Side-chain changes in a nanobody designed against SufT

The starting design is a 119-residue nanobody (VHH) modelled against SufT, an Fe-S protein maturation auxiliary factor from Bacteroidota. All structures, and all judgments of whether a change strengthens, weakens or preserves binding, are computed rather than measured.

Target sequence (possibly one domain): MRKRTNEEQNIFELLKGVIDPELMINIIDLGLVYDIRHKPAEEKIEVEITLTSPGCPMGDVIIEDAKQLIENHFRNFKVEILLVWEPAWNKEMLSEAGKKALGSI

Starting binder: QVQLVESGGGLVQPGGSLRLSCAASGSTSRAFMMGWYRQAPGEQRESVASMFDDGTAIYADSVKGRFTISRDNAKNTVALQMNSLKPEDTAVYYCHARFLLRGRPVDYWGQGTQVTVSS

This is the structural model for those sequences.
Amino acid sequence: MRKRTNEEQNIFELLKGVIDPELMINIIDLGLVYDIRHKPAEEKIEVEITLTSPGCPMGDVIIEDAKQLIENHFRNFKVEILLVWEPAWNKEMLSEAGKKALGSI
Amino acid sequence: QVQLVESGGGLVQPGGSLRLSCAASGSTSRAFMMGWYRQAPGEQRESVASMFDDGTAIYADSVKGRFTISRDNAKNTVALQMNSLKPEDTAVYYCHARFLLRGRPVDYWGQGTQVTVSS
């Protein structure tokens, strides 16, 4: 596992503001964020995100919200949210808070 | 309807301090994220500081160590203590709150309050 830079950790924490609207759980606690790459020399931020299933109808909403949230914090950076399917998401990727929130639904 | 009411802006000398405050009214639920954005003339609006309802705070690098965000979840209020102010902090500051409405995040914005840092 690659260590996050300080700015990548800030992006990680910021993404707690992005909620999966079907599950009402943030995408960090769901384990949907697979990678964050802060590339200051290129003025780019790349985030790899998955969804709990390929049929999730709210995927575009999640992706656009994540993009806007990061762009509002990191002015002048081009933000790309990349939807990825490998590895497939599973319930072991939930945080402890995510397991608690999902179990109470 | 949720309404955000800001206060505390004004004119201050470099090195001075101001405290901004904002209250969200019109909702019985707690905002899960509240914060402050700012926009200087001719520039894009930028995030200044945000705080989640669990107390996690995120600051722009340009304000770390000088600004402190705080909130009262029970009252849906957020404040920004701004110390060691610089001319480059001059901007309109906007209160922001994010709520969940029927499972969807919904953002609300205040009208803005002017902060001017000048000799």

Numbering is sequential along each chain and follows no antibody scheme. The binder lies across a largely helical face of the target. Its Phe32 (CDR1), Phe52 and Ile58 (CDR2) and Leu100 (CDR3) cover a stretch from target Glu13 to Ile19, while its Arg98 (CDR3) reaches target Gly17 and Asp65. The framework meets target Asn72, His73 and Arg75.

Each variant is built on and compared with the current lead, initially the starting design, and its changes are kept only if it becomes the lead. Changed residues are always the binder's, and the residues they contact are the target's.

1. R104F replaces a CDR3 arginine that grazes target Pro21 and Met58. This binder should bind about as avidly as the current lead. The ring settles against both nonpolar residues, but the closer contact brings no evident gain, and Arg104 stays.

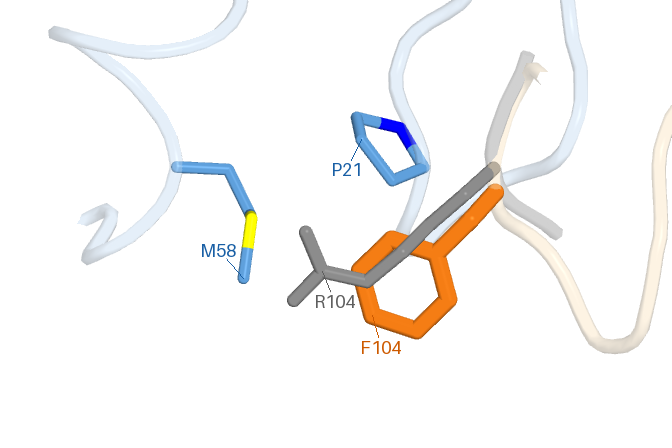
R104F beside target Pro21 and Met58, with the old side chain gray, the new one orange and target residues blue. Each close-up shows one of several predicted models, with close polar atoms joined by dashes; the discussion ignores those that don't recur across predictions.

2. F52Y adds a hydroxyl to the ring lying on target Leu14, Lys16 and Gly17. Predicted binding drops. The variant has no reliable placement on the target, which suggests that the site lacks room or a polar partner for the hydroxyl.

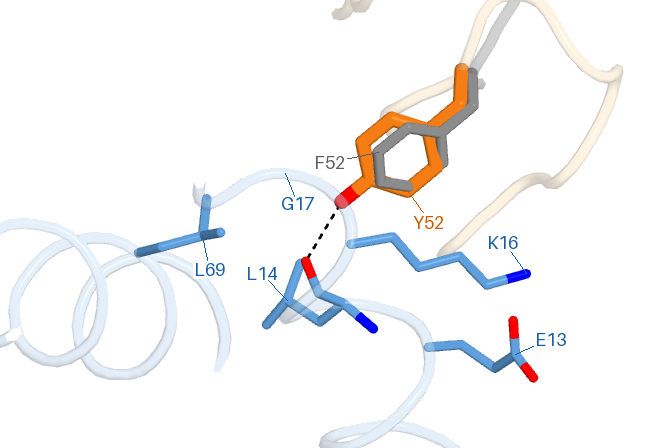
F52Y with target Leu14, Lys16 and Gly17.

3. F52M/I58V/R98S alters that ring, the isoleucine on target Glu13 and Leu14, and the arginine that hydrogen-bonds to the Gly17 backbone and forms a salt bridge with Asp65. This binder is predicted to bind far more weakly. Its position is uncertain, and the loss cannot be apportioned among the three changes.

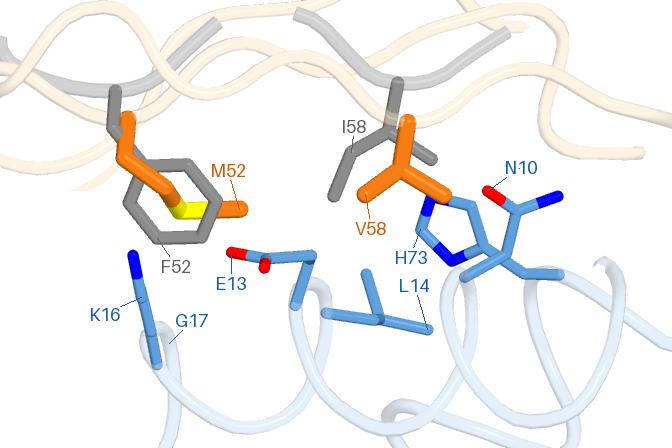
I58V and F52M near target Glu13, Leu14, Lys16 and Gly17.

4. I58E/R98T/G103I again replaces Ile58 and Arg98, along with a CDR3 glycine that brushes target Pro21 and Met24. The variant is expected to be less able to bind. No dependable arrangement emerges. A charge beside target Glu13 and Leu14 may be unfavorable, as may the loss of the arginine's salt bridge.

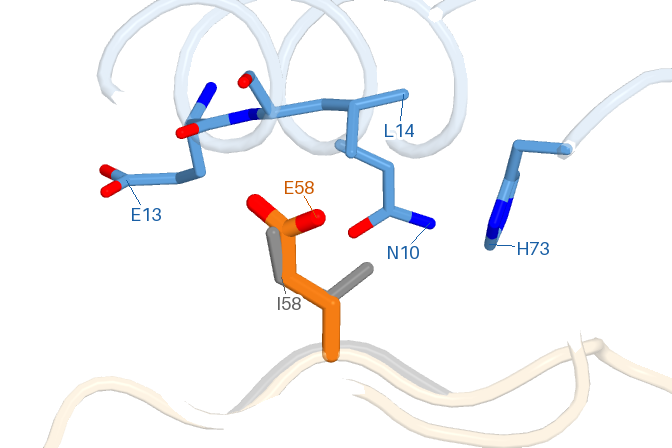
I58E, laid onto the earlier design's pose, with target Glu13 and Leu14.

5. M33W/I58V/R98K changes a CDR1 methionine lightly touching target Leu14, Gly17 and Leu69, together with Ile58 and Arg98. Modelling indicates that this probably impairs binding severely. The complex is poorly defined. Lysine preserves the positive charge, but the accompanying changes obscure whether it could substitute for arginine.

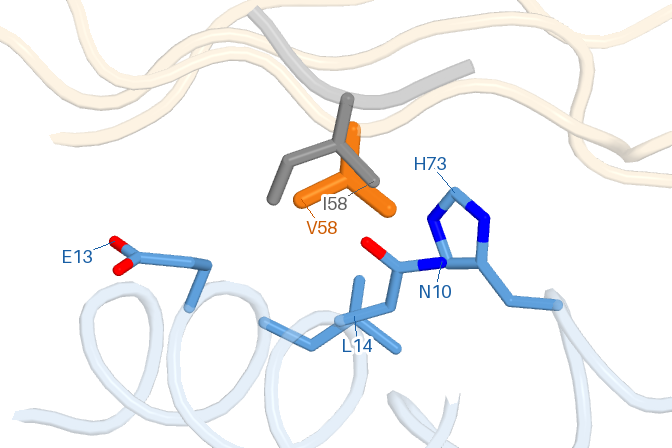
I58V with target Asn10, Glu13, Leu14 and His73.

6. A57T/L101E/G103R changes two residues without steady contacts and the glycine near target Pro21 and Met24. Predicted affinity goes up, and the variant becomes the current lead. Arg103 hydrogen-bonds to the backbone of Pro21 and Glu22 and rests on Met24. Elsewhere, binder Asp54 gains a salt bridge and Thr56 a hydrogen bond, both with target Lys16. Thr57 and Glu101 form no lasting contacts, so the arginine is a plausible contributor, though it is not isolated.

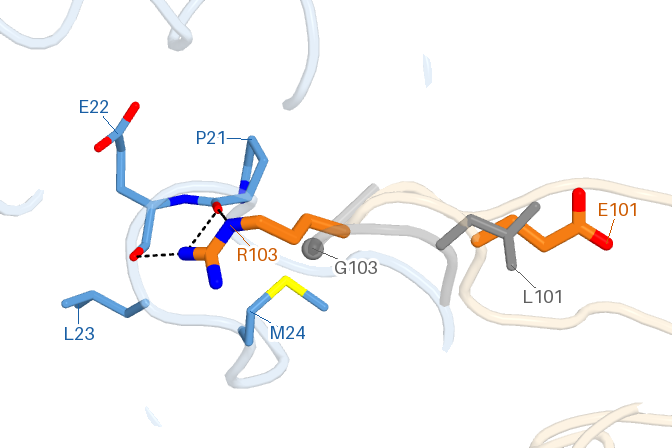
G103R and L101E, with target Pro21, Glu22 and Met24.

7. F52L/R103K replaces the ring on target Leu14, Lys16 and Gly17 and the new loop-binding arginine. This binder should bind less avidly than the current lead. Leu52 retains only Lys16 and Lys103 only Met24, while binder Thr56 and Gln44 lose their contacts with target Lys16 and Arg75. Similar side chains apparently fail to reproduce the ring's breadth or the arginine's hydrogen bonding.

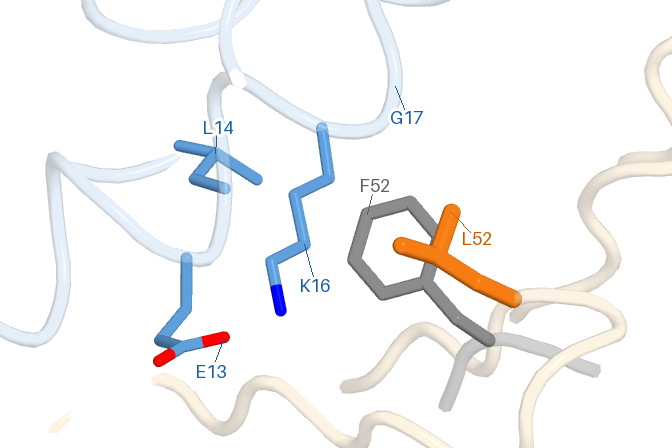
F52L with target Leu14, Lys16 and Gly17.

8. L100Y/P105L enlarges two CDR3 residues: the leucine now on target Ile19 and Met24, and the proline on Ile19. Predicted binding drops sharply. The binder cannot be placed with confidence, perhaps because added bulk or the loss of proline's rigidity disturbs the loop.

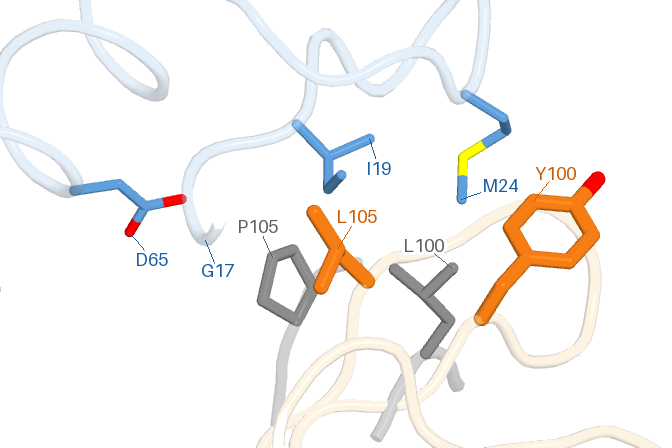
P105L and L100Y near target Ile19, Met24 and Asp65.

9. F52A/I58M/L100N changes Phe52, Leu100 and Ile58, which here covers target Asn10, Glu13 and Leu14. This binder is computed to bind much more weakly. It has no well-defined position, consistent with disturbing three hydrophobic contacts at once.

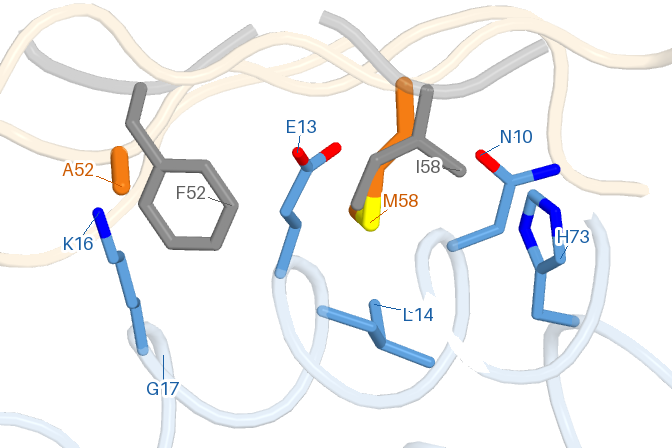
I58M and F52A near target Asn10, Glu13, Leu14 and Gly17.

10. D107Q neutralizes a CDR3 aspartate with no steady target contact. The variant is expected to be less able to bind. Gln107 finds no partner either, and hydrogen bonds disappear from binder Ser47 and Ser50 to target His73 and from Arg98 to Gly17. The effect appears indirect, and the contacts do not reveal its cause.

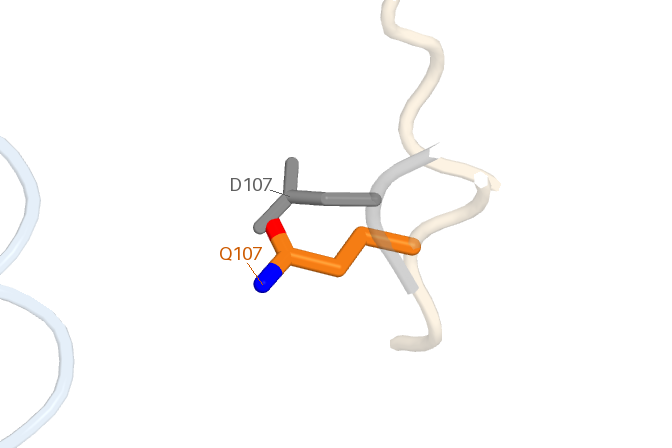
D107Q, with no target residue close enough to be drawn.

11. F52D substitutes a short acid for the ring on target Leu14, Lys16 and Gly17. In the calculations, this probably impairs binding greatly. No credible complex results. Despite the nearby lysine, the position seems to need a broad nonpolar surface more than a complementary charge.

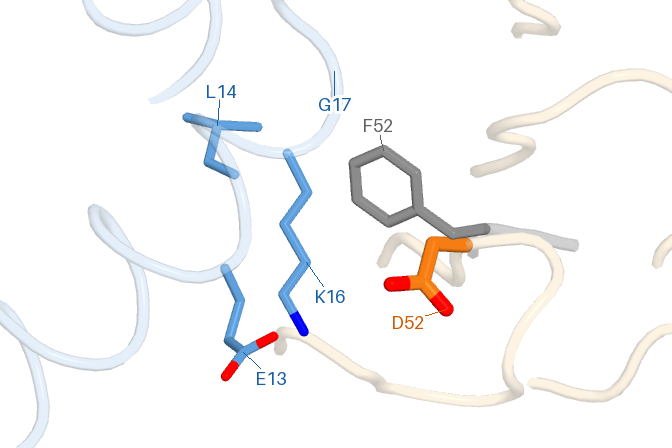
F52D with target Leu14, Lys16 and Gly17.

12. R98Y replaces the arginine linking target Gly17 and Asp65. Predicted affinity goes down steeply. The binder's placement becomes unreliable. Tyrosine cannot form the salt bridge, and this single change suggests that the arginine's polar contacts anchor the interface.

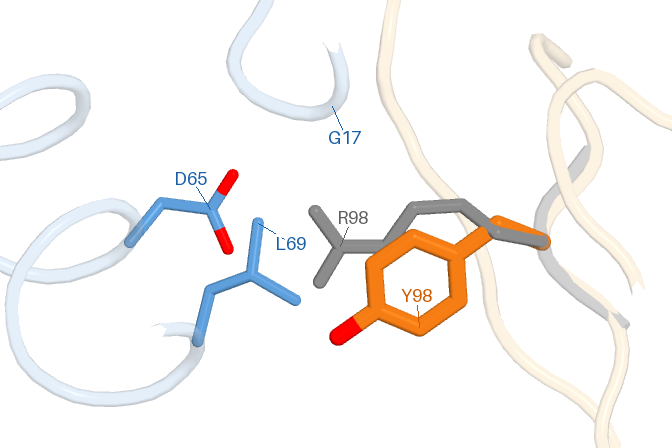
R98Y, laid onto the earlier design's pose, with target Gly17, Asp65 and Leu69.

13. P105D puts an acid in place of the proline on target Ile19. This binder should bind less avidly than the current lead. Asp105 keeps that contact and hydrogen-bonds to the Ile19 backbone, but it also lies against target Asp65. Charge repulsion, or a looser loop, may outweigh the new bond.

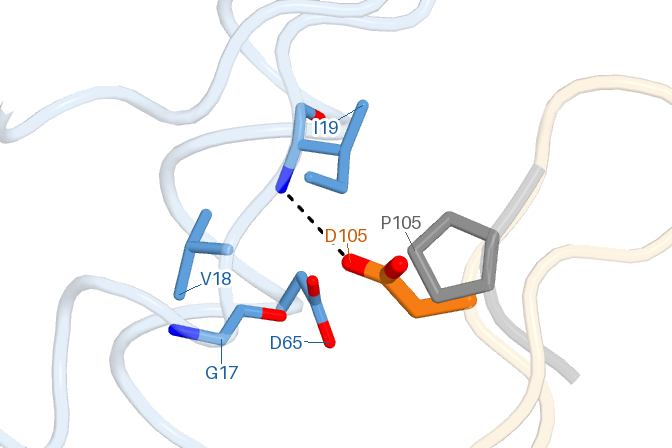
P105D with target Ile19 and Asp65.

14. L100S substitutes a small polar residue for the leucine on target Ile19 and Met24. Predicted binding falls markedly. Serine loses Ile19 and scarcely reaches Met24, implying that hydrophobic cover of this loop matters.

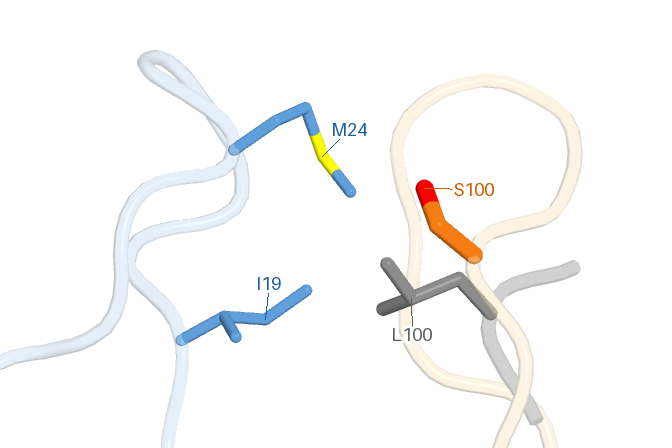
L100S with target Ile19 and Met24.

15. F32W/D54N/Y59F changes the ring on target Gly17 and Ile19, the aspartate paired with Lys16, and a tyrosine skimming Asn10. This binder is predicted to bind far more weakly. Trp32 and Phe59 keep their predecessors' contacts, whereas Asn54 and binder Thr56 both release Lys16. That loss is a likely factor, although the other changes may contribute.

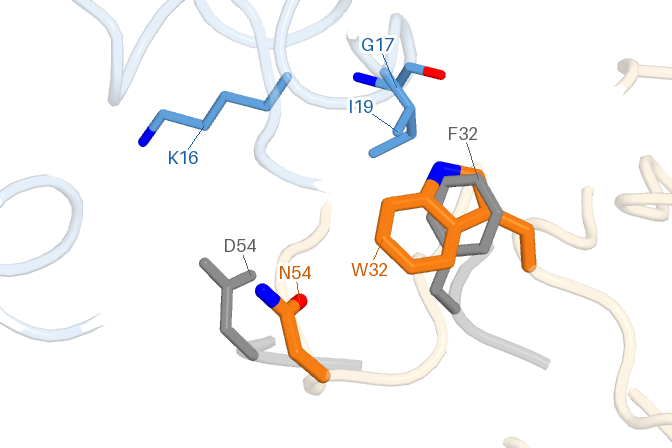
F32W and D54N with target Lys16, Gly17 and Ile19.

16. T56S/I58L alters the CDR2 threonine that touches target Glu13 and hydrogen-bonds to Lys16, and the isoleucine on Asn10, Glu13 and Leu14. The variant is expected to be better able to bind, and becomes the current lead. Ser56 keeps the hydrogen bond, and Leu58 trades Glu13 for His73. Binder Phe52 picks up Glu13, while Arg103 exchanges its Met24 contact and Glu22 backbone bond for a salt bridge with Glu22. CDR2 may seat better, but neither change can be credited alone.

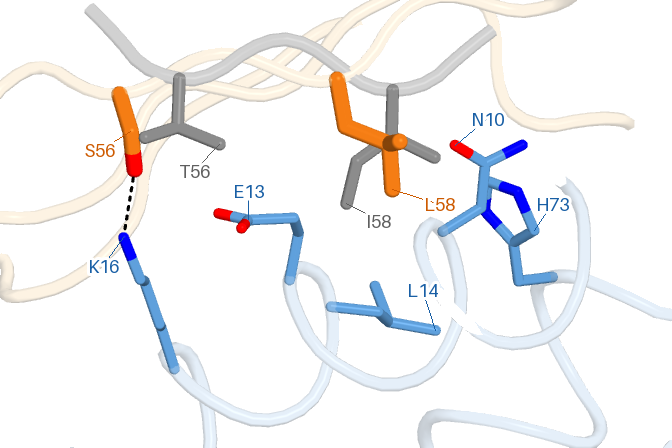
I58L and T56S with target Asn10, Glu13, Leu14, Lys16 and His73.

17. M33L/L58V/P105L replaces the methionine now on target Leu69, the leucine on Asn10, Leu14 and His73, and the proline now on Val61 and Asp65. Modelling suggests that this probably impairs binding substantially. No trustworthy placement is found. All three replacements are hydrophobic, so shape or loop rigidity is the likelier issue.

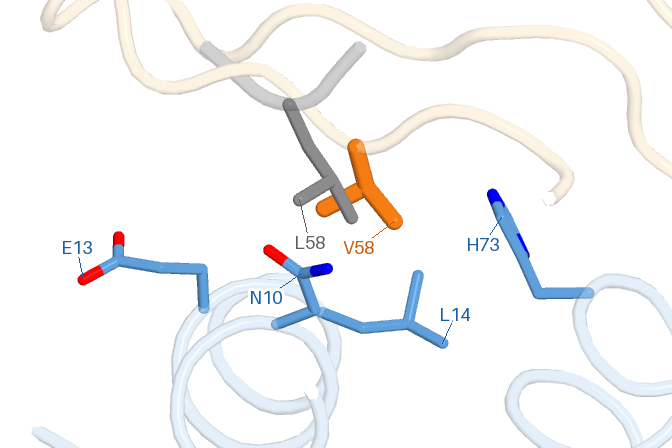
L58V with target Asn10, Leu14 and His73.

18. D107Q is applied again, now in the presence of Ser56 and Leu58, where the aspartate still lacks a steady contact. Predicted affinity goes up, and the variant becomes the current lead. Gln107 hydrogen-bonds to target Asn72. The contrast with variant 10 suggests that the glutamine helps only when the surrounding interface brings this partner within reach.

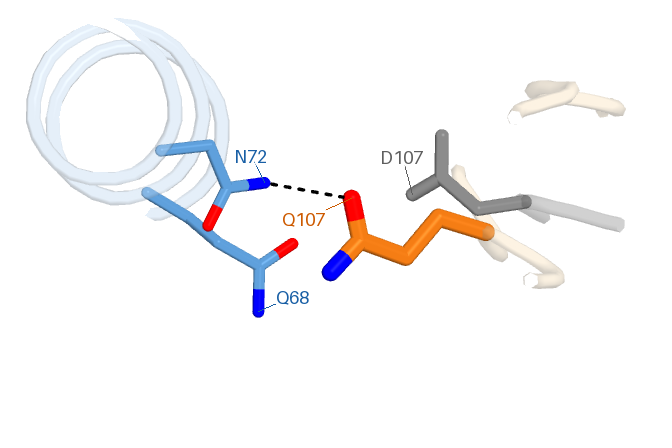
D107Q with target Gln68 and Asn72.

19. D54N/L58G neutralizes the aspartate paired with target Lys16 and removes the side chain on Asn10 and Leu14. This binder should bind far less avidly than the current lead. Asn54 hydrogen-bonds to target Asp29 instead, and Gly58 has no lasting contact. Either the missing salt bridge or the missing packing could explain the loss.

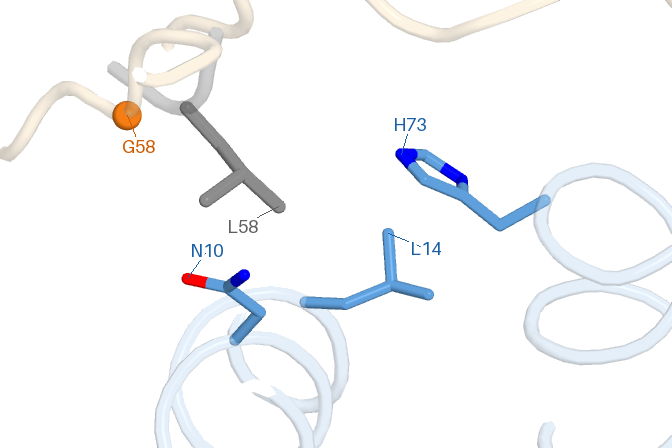
L58G with target Asn10, Leu14 and His73.

The best design overall is variant 18, carrying T56S/A57T/I58L/L101E/G103R/D107Q. It is predicted to bind far better than the starting design, with moderate confidence in the modelled interface.

Final binder: QVQLVESGGGLVQPGGSLRLSCAASGSTSRAFMMGWYRQAPGEQRESVASMFDDGSTLYADSVKGRFTISRDNAKNTVALQMNSLKPEDTAVYYCHARFLERRRPVQYWGQGTQVTVSS

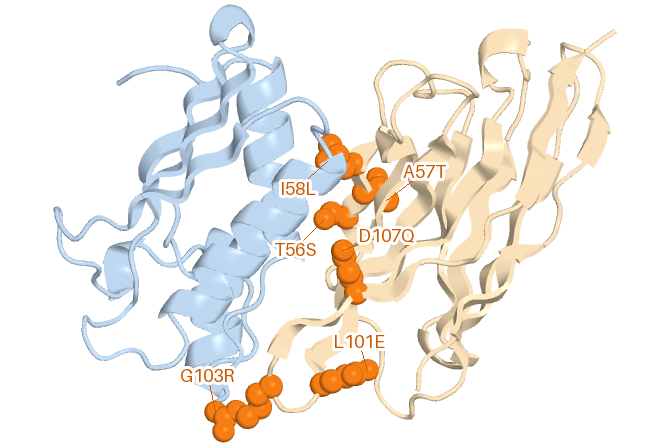
The final complex, with the target pale blue, the binder pale orange and side chains that differ from the start as orange spheres.

For this target, the predictions favor a hydrophobic center bordered by matched polar groups. Single changes give the clearest support to binder Phe52 over target Leu14, Lys16 and Gly17, Leu100 over Ile19 and Met24, and Arg98 between Gly17 and Asp65. Binder Phe32, Met33 and Pro105 extend the packing to target Ile19, Leu69 and Val61, respectively.

Combined changes point less directly to leucine at binder position 58 against target Leu14, an acid at 54 for Lys16, and arginine at 103 for the Glu22 loop. Glutamine at 107, facing target Asn72, is favored in the Ser56/Leu58 background but not before it.

The predictions argue against adding a hydroxyl or an acid at binder position 52, a small polar residue at 100, tyrosine at 98, and an acid at 105 beside target Asp65. Every variant that shortens position 58 also fares worse, though always alongside other changes.